The target was a type IV secretion system protein from Acinetobacter lwoffii.

Target sequence: MFKQVGPPLIASFIEGSRSVYTDFEAQKGLVNNVYSMLKTGSPAHNKMTAFYKANIPFKRAESETVSIQIHNVLPISENSWRVEWLEQKHNREGLALSSVEMSAITTIQITPPTDEANILRNPMGVFVQDFNWSTKF

Starting binder sequence: NDDDDDEAGGFSIAKMDALLAELEKLKASGDPDLEEAIEEAYSELMEYRQDKEAGEEDISDEAFEPIIEYFVGKIAKKFPRMKELFRQ

Predicted complex (target, then binder):
């Protein structure tokens, strides 16, 4: 397992999945990038799809923005990390609505790609396999 | 004639064509509150349909779904057939 690649992937996954941007094309890019870090059929893929169905980011963006500040990504095991971050929510006028400290345990999987598109986009085949996020406290 | 559950997620070409046809009918209705949502849904869906038919899509059905579900949800509040077609 590549311990050097885990923390950046996890930070990108959390930032992408938890952020809400007002710009439609930017938000579309976030969703697309999040799914590029997931494999169909994995627990993470299924959880993320369920989360998006319950919390459609394009609908959330009608009333709020959410920005993410990663505090740390700490190893728990060979393939899992604890990530902690702050979520800052504002309305569309920039008024602060809330700040929430969050935590997740994330697991990665490495599946080296064999097709040309995936070799160029994710050459090491590093994916988020599973996650469990919650509010701290 | 619909036997695709073991291949892909939720968007056969036939399903996308049914959604596009309904969007064309709704566009002609001229509803000012939904005009933008109908145009955006049509544009996103047509682009994805063309890419998928050509085998050139960059994203999975699951990654596309929240995009189109957002617009369908807005339209379906007034025109529930959109939701019926989307859920098939």

All structures and outcomes were computed rather than measured, with effects on binding judged by a model's score for the interface.

## Mutant A63T

The binder's A63, in its third helix, rested against target Y35. Replacing it with threonine gave a mutant far inferior by the score to the starting design, which served as the reference. No reliable binding mode was predicted. Threonine branches close to the backbone and suits a helix less well than alanine, so crowding or local strain may have been responsible.

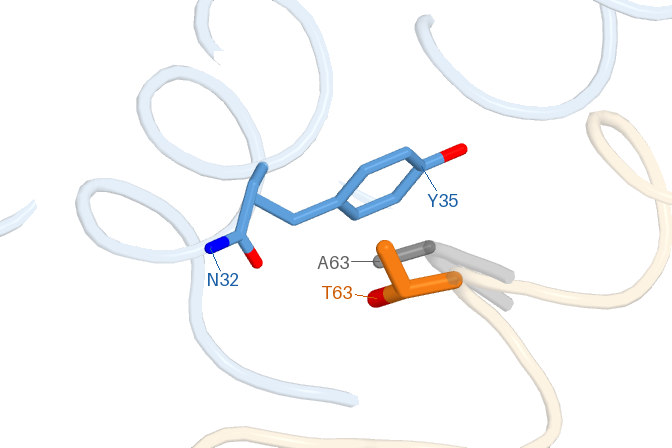
A63T overlaid on the reference pose near target N32 and Y35, with the old side chain in gray, the new one in orange and target residues in blue. In every panel, a dashed line is a polar contact in that particular model; some don't hold up in repeat predictions, and the text doesn't count them.

## Mutant I59H

I59 lay in the binder loop leading into the third helix, where it leaned on target N32. By the score, I59H was inferior to the reference. The model could not place the mutant with confidence. A flat, polar imidazole was perhaps a poor substitute for the aliphatic surface of isoleucine.

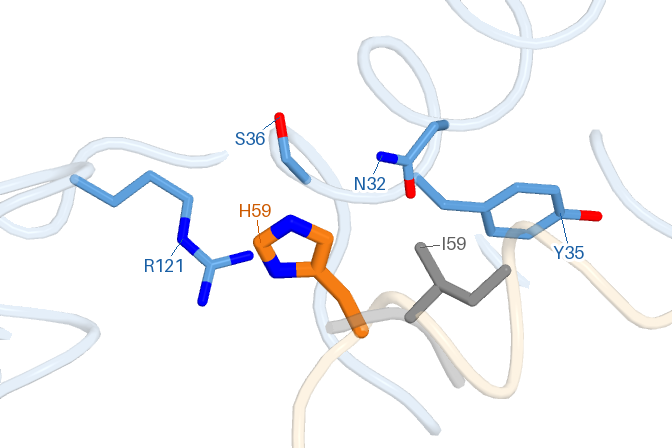
I59H overlaid on the reference pose, with target N32, Y35, S36 and R121.

## Mutant A63Q

A63Q put a long, flexible amide in place of the binder methyl group that met target Y35. The mutant proved inferior by the score, though less so than A63T, and its pose was uncertain. Glutamine is comfortable in helices, which suggested that limited room mattered here as well as backbone preference.

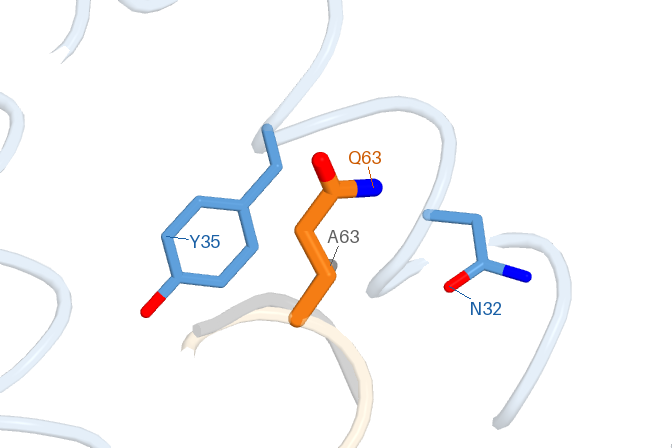
A63Q beside target N32 and Y35.

## Mutant E44F

E44, in the binder's second helix, formed a salt bridge with target K28 while lying near the like charge of target E25. The score rated E44F inferior to the reference, and no dependable complex emerged. Phenylalanine removed both the attraction and the repulsion, and the salt bridge may have been the more important of the two.

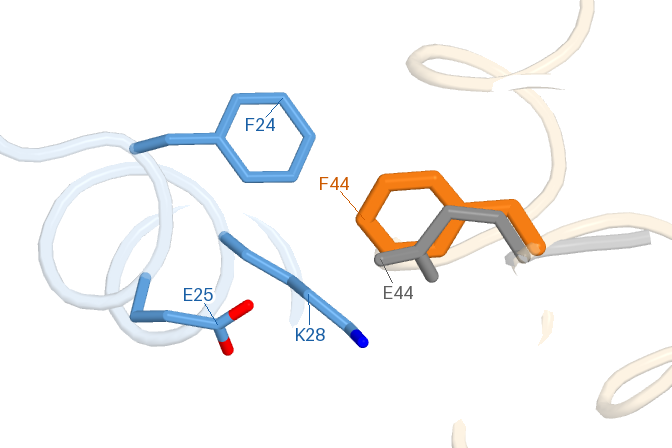
E44F overlaid on the reference pose, with target F24, E25 and K28.

## Mutant K74R

K74, in the binder's third helix, only grazed target E62. Exchanging it for arginine was inferior by the score and left the binding mode unresolved. Since the positive charge was preserved and the original contact was slight, the contacts offered no clear explanation.

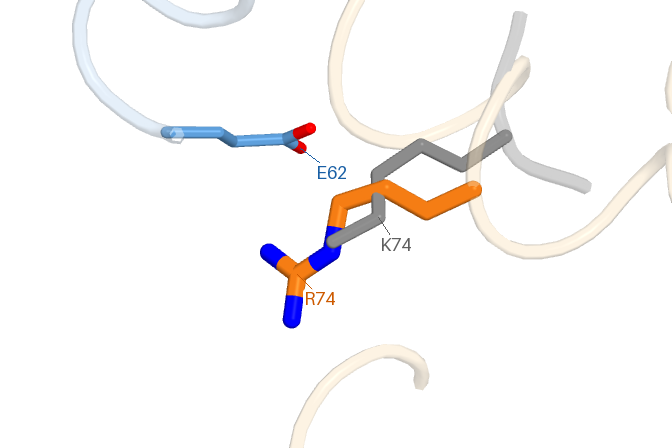
K74R with target E62.

## Mutant P66Y

The binder's P66, also in the third helix, made glancing contact with target V31, I56 and F58. P66Y came out far inferior by the score, without a credible pose. Proline had sat lightly on this hydrophobic patch, but the space was probably too shallow for a large aromatic ring.

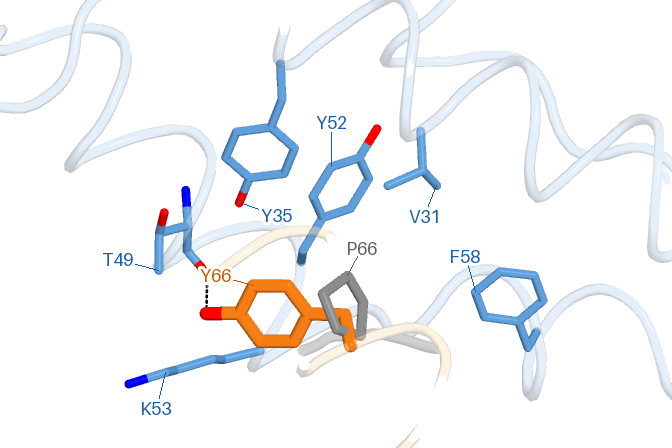
P66Y among target V31, Y35, T49, Y52, K53 and F58.

## Mutant Y70H

Y70 in the binder's third helix lay against target F58, K59 and E62 and hydrogen-bonded to that glutamate. With histidine in its place, the design was far inferior by the score. Its placement on the target became uncertain. The smaller ring presumably could not both cover the same surface and reach the carboxylate.

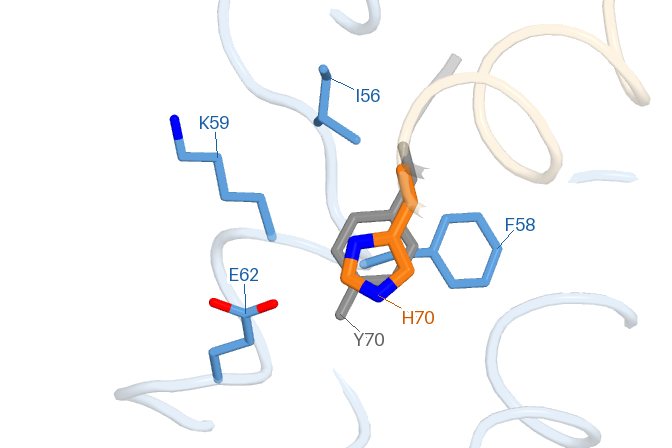
Y70H with target I56, F58, K59 and E62.

## Mutant A63I

A63I introduced a larger, wholly nonpolar side chain where the binder's alanine touched target Y35. It was inferior to the reference by the score and yielded no trustworthy pose. Polar and nonpolar replacements had now both lost ground, pointing to a preference for a small residue, although size alone did not explain why threonine fared worst.

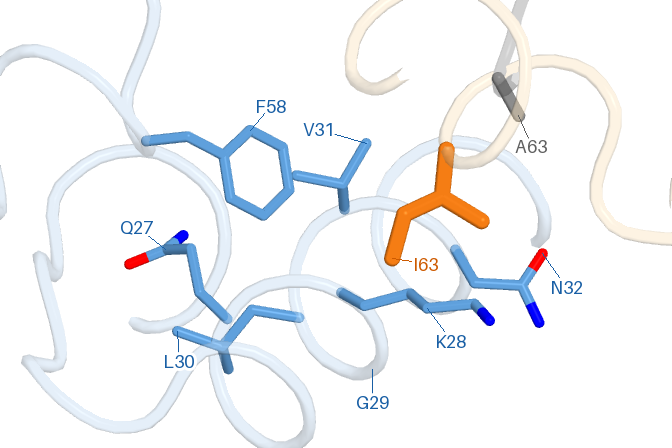
A63I overlaid on the reference pose, with target residues including K28, V31, N32 and F58.

## Mutant Y70I

Y70I placed a branched aliphatic group where the binder's tyrosine had met target F58 and K59 and hydrogen-bonded to target E62. The score marked this mutant as far inferior, and the model found no convincing arrangement for it. Hydrophobicity alone was apparently insufficient without the ring and its hydroxyl.

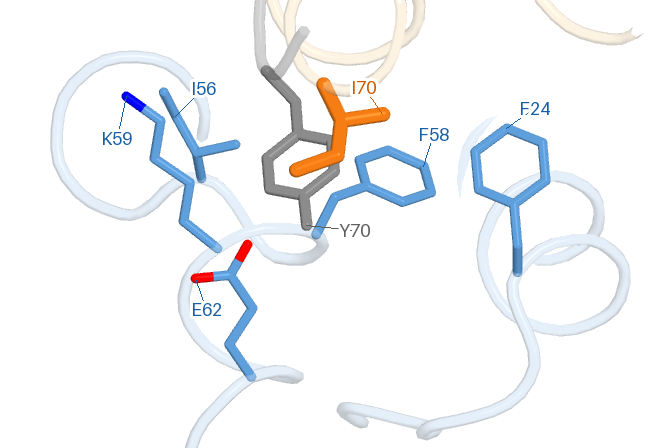
Y70I with target F24, I56, F58, K59 and E62.

## Mutant E65L

From the binder's third helix, E65 formed a salt bridge with target K53. Substituting leucine made the design inferior by the score, with no well-defined complex. Leucine favors helices but cannot pair with a lysine's charge, so the lost salt bridge was the likely cause.

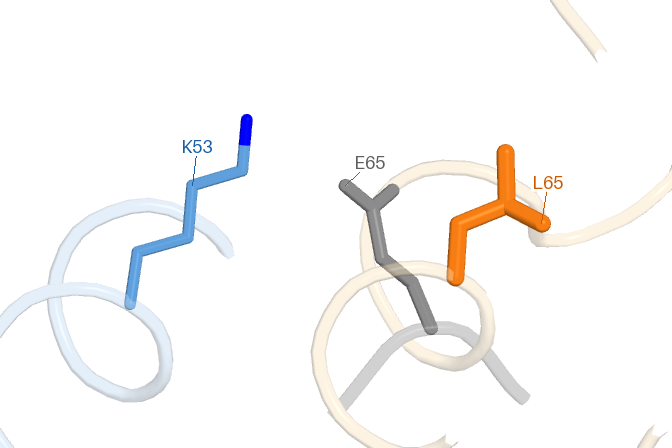
E65L with target K53.

## Mutant I67V

The binder's I67, in the third helix, nestled against target K28 and F58. I67V, which shortened it by one carbon, was superior by the score and became the new reference. Valine kept both contacts and also touched target F24. The smaller side chain may have let the helix settle more closely against the two phenylalanines.

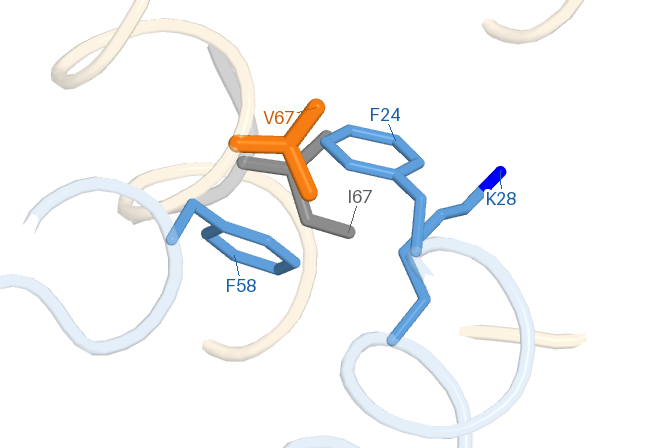
I67V with target F24, K28 and F58.

## Mutant V67E

V67E brought a negative charge to the binder position that now touched target F24, K28 and F58. The mutant was about level with the reference by the score, and valine was retained. Glutamate touched the same residues, perhaps through its methylene groups, with no salt bridge to K28 evident. The advantage over isoleucine therefore seemed to reflect shape more than hydrophobicity.

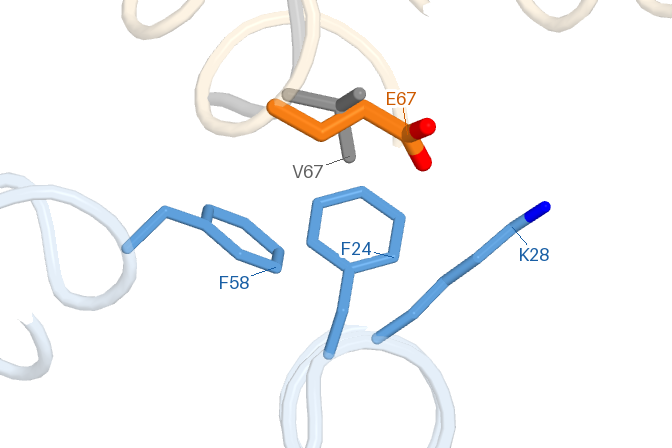
V67E with target F24, K28 and F58.

## Mutant F71N

F71, one helical turn further along the binder, met target F24 in an aromatic pair. By the score, F71N was far inferior to the I67V reference. No pose could be assigned with confidence. A short, polar amide probably left uncovered the nonpolar surface that the phenyl ring had buried.

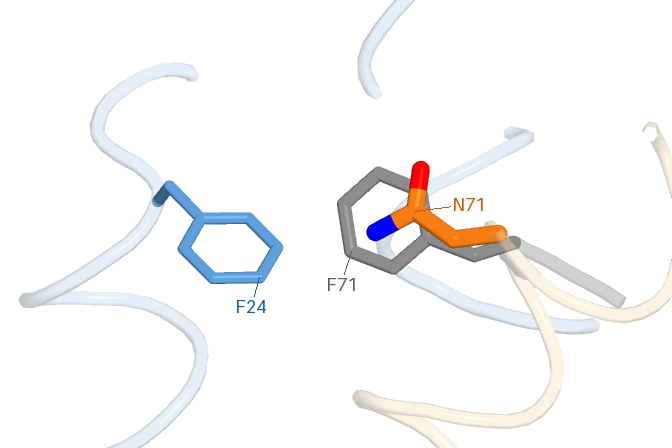
F71N with target F24.

## Mutant Y70M

In the current reference, the binder's Y70 touched target F24 as well as F58, K59 and E62, and still hydrogen-bonded to the last. Y70M was far inferior by the score, and its binding mode was undetermined. Methionine offered length and flexibility but neither ring nor hydroxyl. Together with histidine and isoleucine, it suggested that this site wanted tyrosine's combination of broad packing and a distant hydrogen-bond donor.

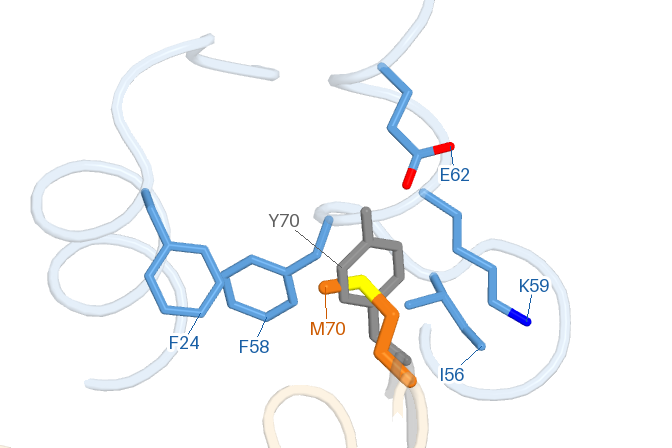
Y70M with target F24, I56, F58, K59 and E62.

## Mutant P66V

The binder's P66 rested on target Y52 and F58 in the I67V reference. Changing it to valine produced a mutant far superior by the score, which took over as the reference, carrying both valines. V66 kept those contacts and added target V31 and P57. In the nearby binder loop, I59 gained contact with target K28, and S60 gained a backbone hydrogen bond to target N32.

Valine seemed to fill a hydrophobic hollow that tyrosine had been too bulky to enter. Removing proline also restored a backbone NH, which may have helped the helix and loop to seat themselves.

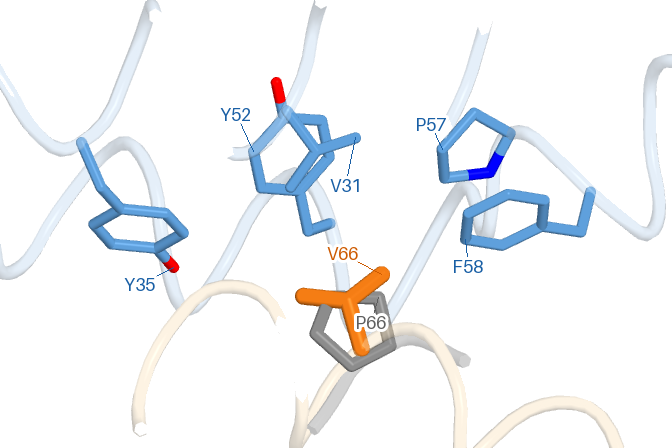
P66V among target V31, Y35, Y52, P57 and F58.

## Mutant K77E

K77E reversed the charge of a residue in the binder's third helix that had no persistent contact with the target. The result was inferior by the score to the two-valine reference. Glutamate made no lasting contact either, so direct interactions did not account for the loss. Longer-range electrostatics or an effect within the binder remained possible.

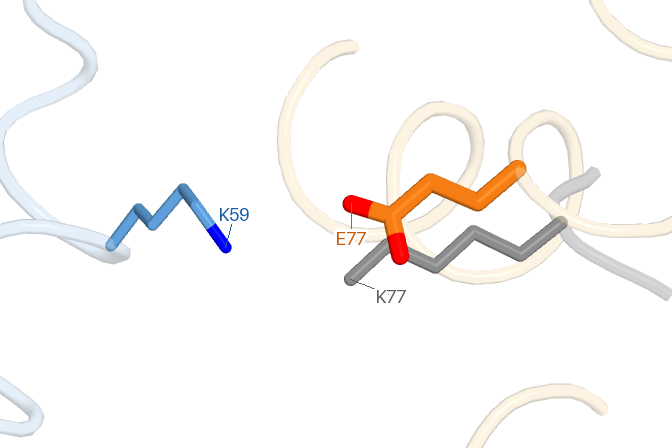
K77E with target K59.

## Mutant D33E

D33 sat in a binder loop and did not regularly touch the target. The score could scarcely distinguish D33E from the reference, and aspartate was kept. Glutamate likewise stayed clear of the interface, so adding one methylene while preserving the charge presumably altered little.

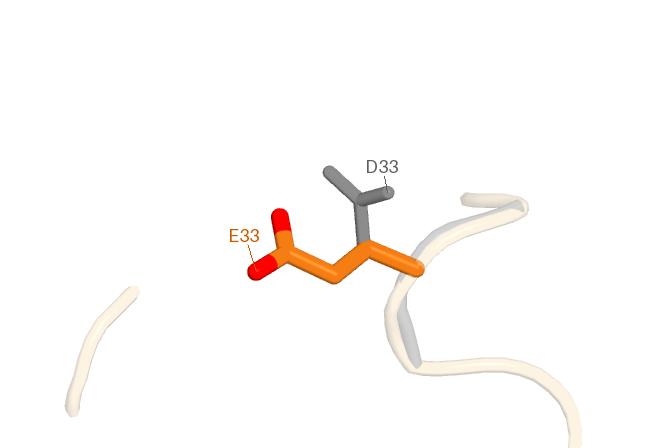
D33E, with no target residue close enough to be drawn.

## What the predictions favored

The best design combined P66V and I67V. It was far superior to the start by the score, and its interface was predicted with confidence.

Final binder sequence: NDDDDDEAGGFSIAKMDALLAELEKLKASGDPDLEEAIEEAYSELMEYRQDKEAGEEDISDEAFEVVIEYFVGKIAKKFPRMKELFRQ

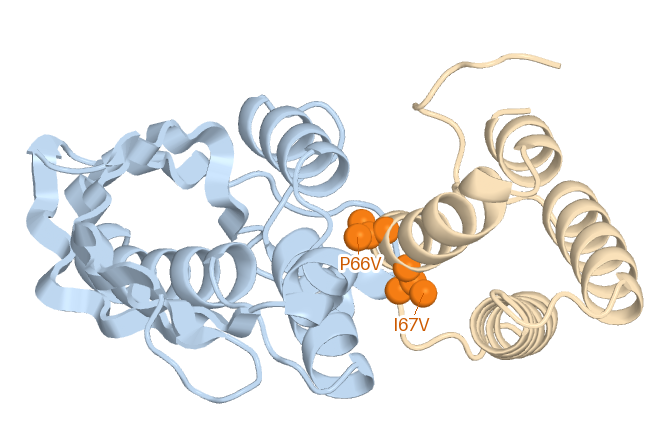
The final complex, with the target in pale blue, the binder in pale orange and side chains that differ from the start as orange spheres.

The predictions favored a binder helix that alternated compact and aromatic side chains along a largely nonpolar target surface. Position 66 suited a modest hydrophobic residue, valine, against target V31, Y52, P57 and F58. Position 67, over target K28 and F58, took valine or glutamate in preference to isoleucine. Position 63, which finally lay against target V31 and N32, did best as alanine. Binder Y70 supplied a ring against target I56, F58 and K59 and a hydrogen bond to target E62, while binder F71 covered target F24.

Around this core, the binder loop from D58 to S60 hydrogen-bonded to target N32, with I59 packed against target K28 and N32. Binder E44 and K74 formed salt bridges with target K28 and E62, respectively. Glutamate was also preferred to leucine at binder position 65, although its bridge to target K53 was not seen in the final model.

The predictions argued against enlarging the binder's A63, putting a bulky ring at 66, giving up the aromatic residues at 70 and 71, or trading the acids at 44 and 65 for hydrophobic groups. They also disfavored histidine at 59 and, for less evident reasons, K74R and K77E.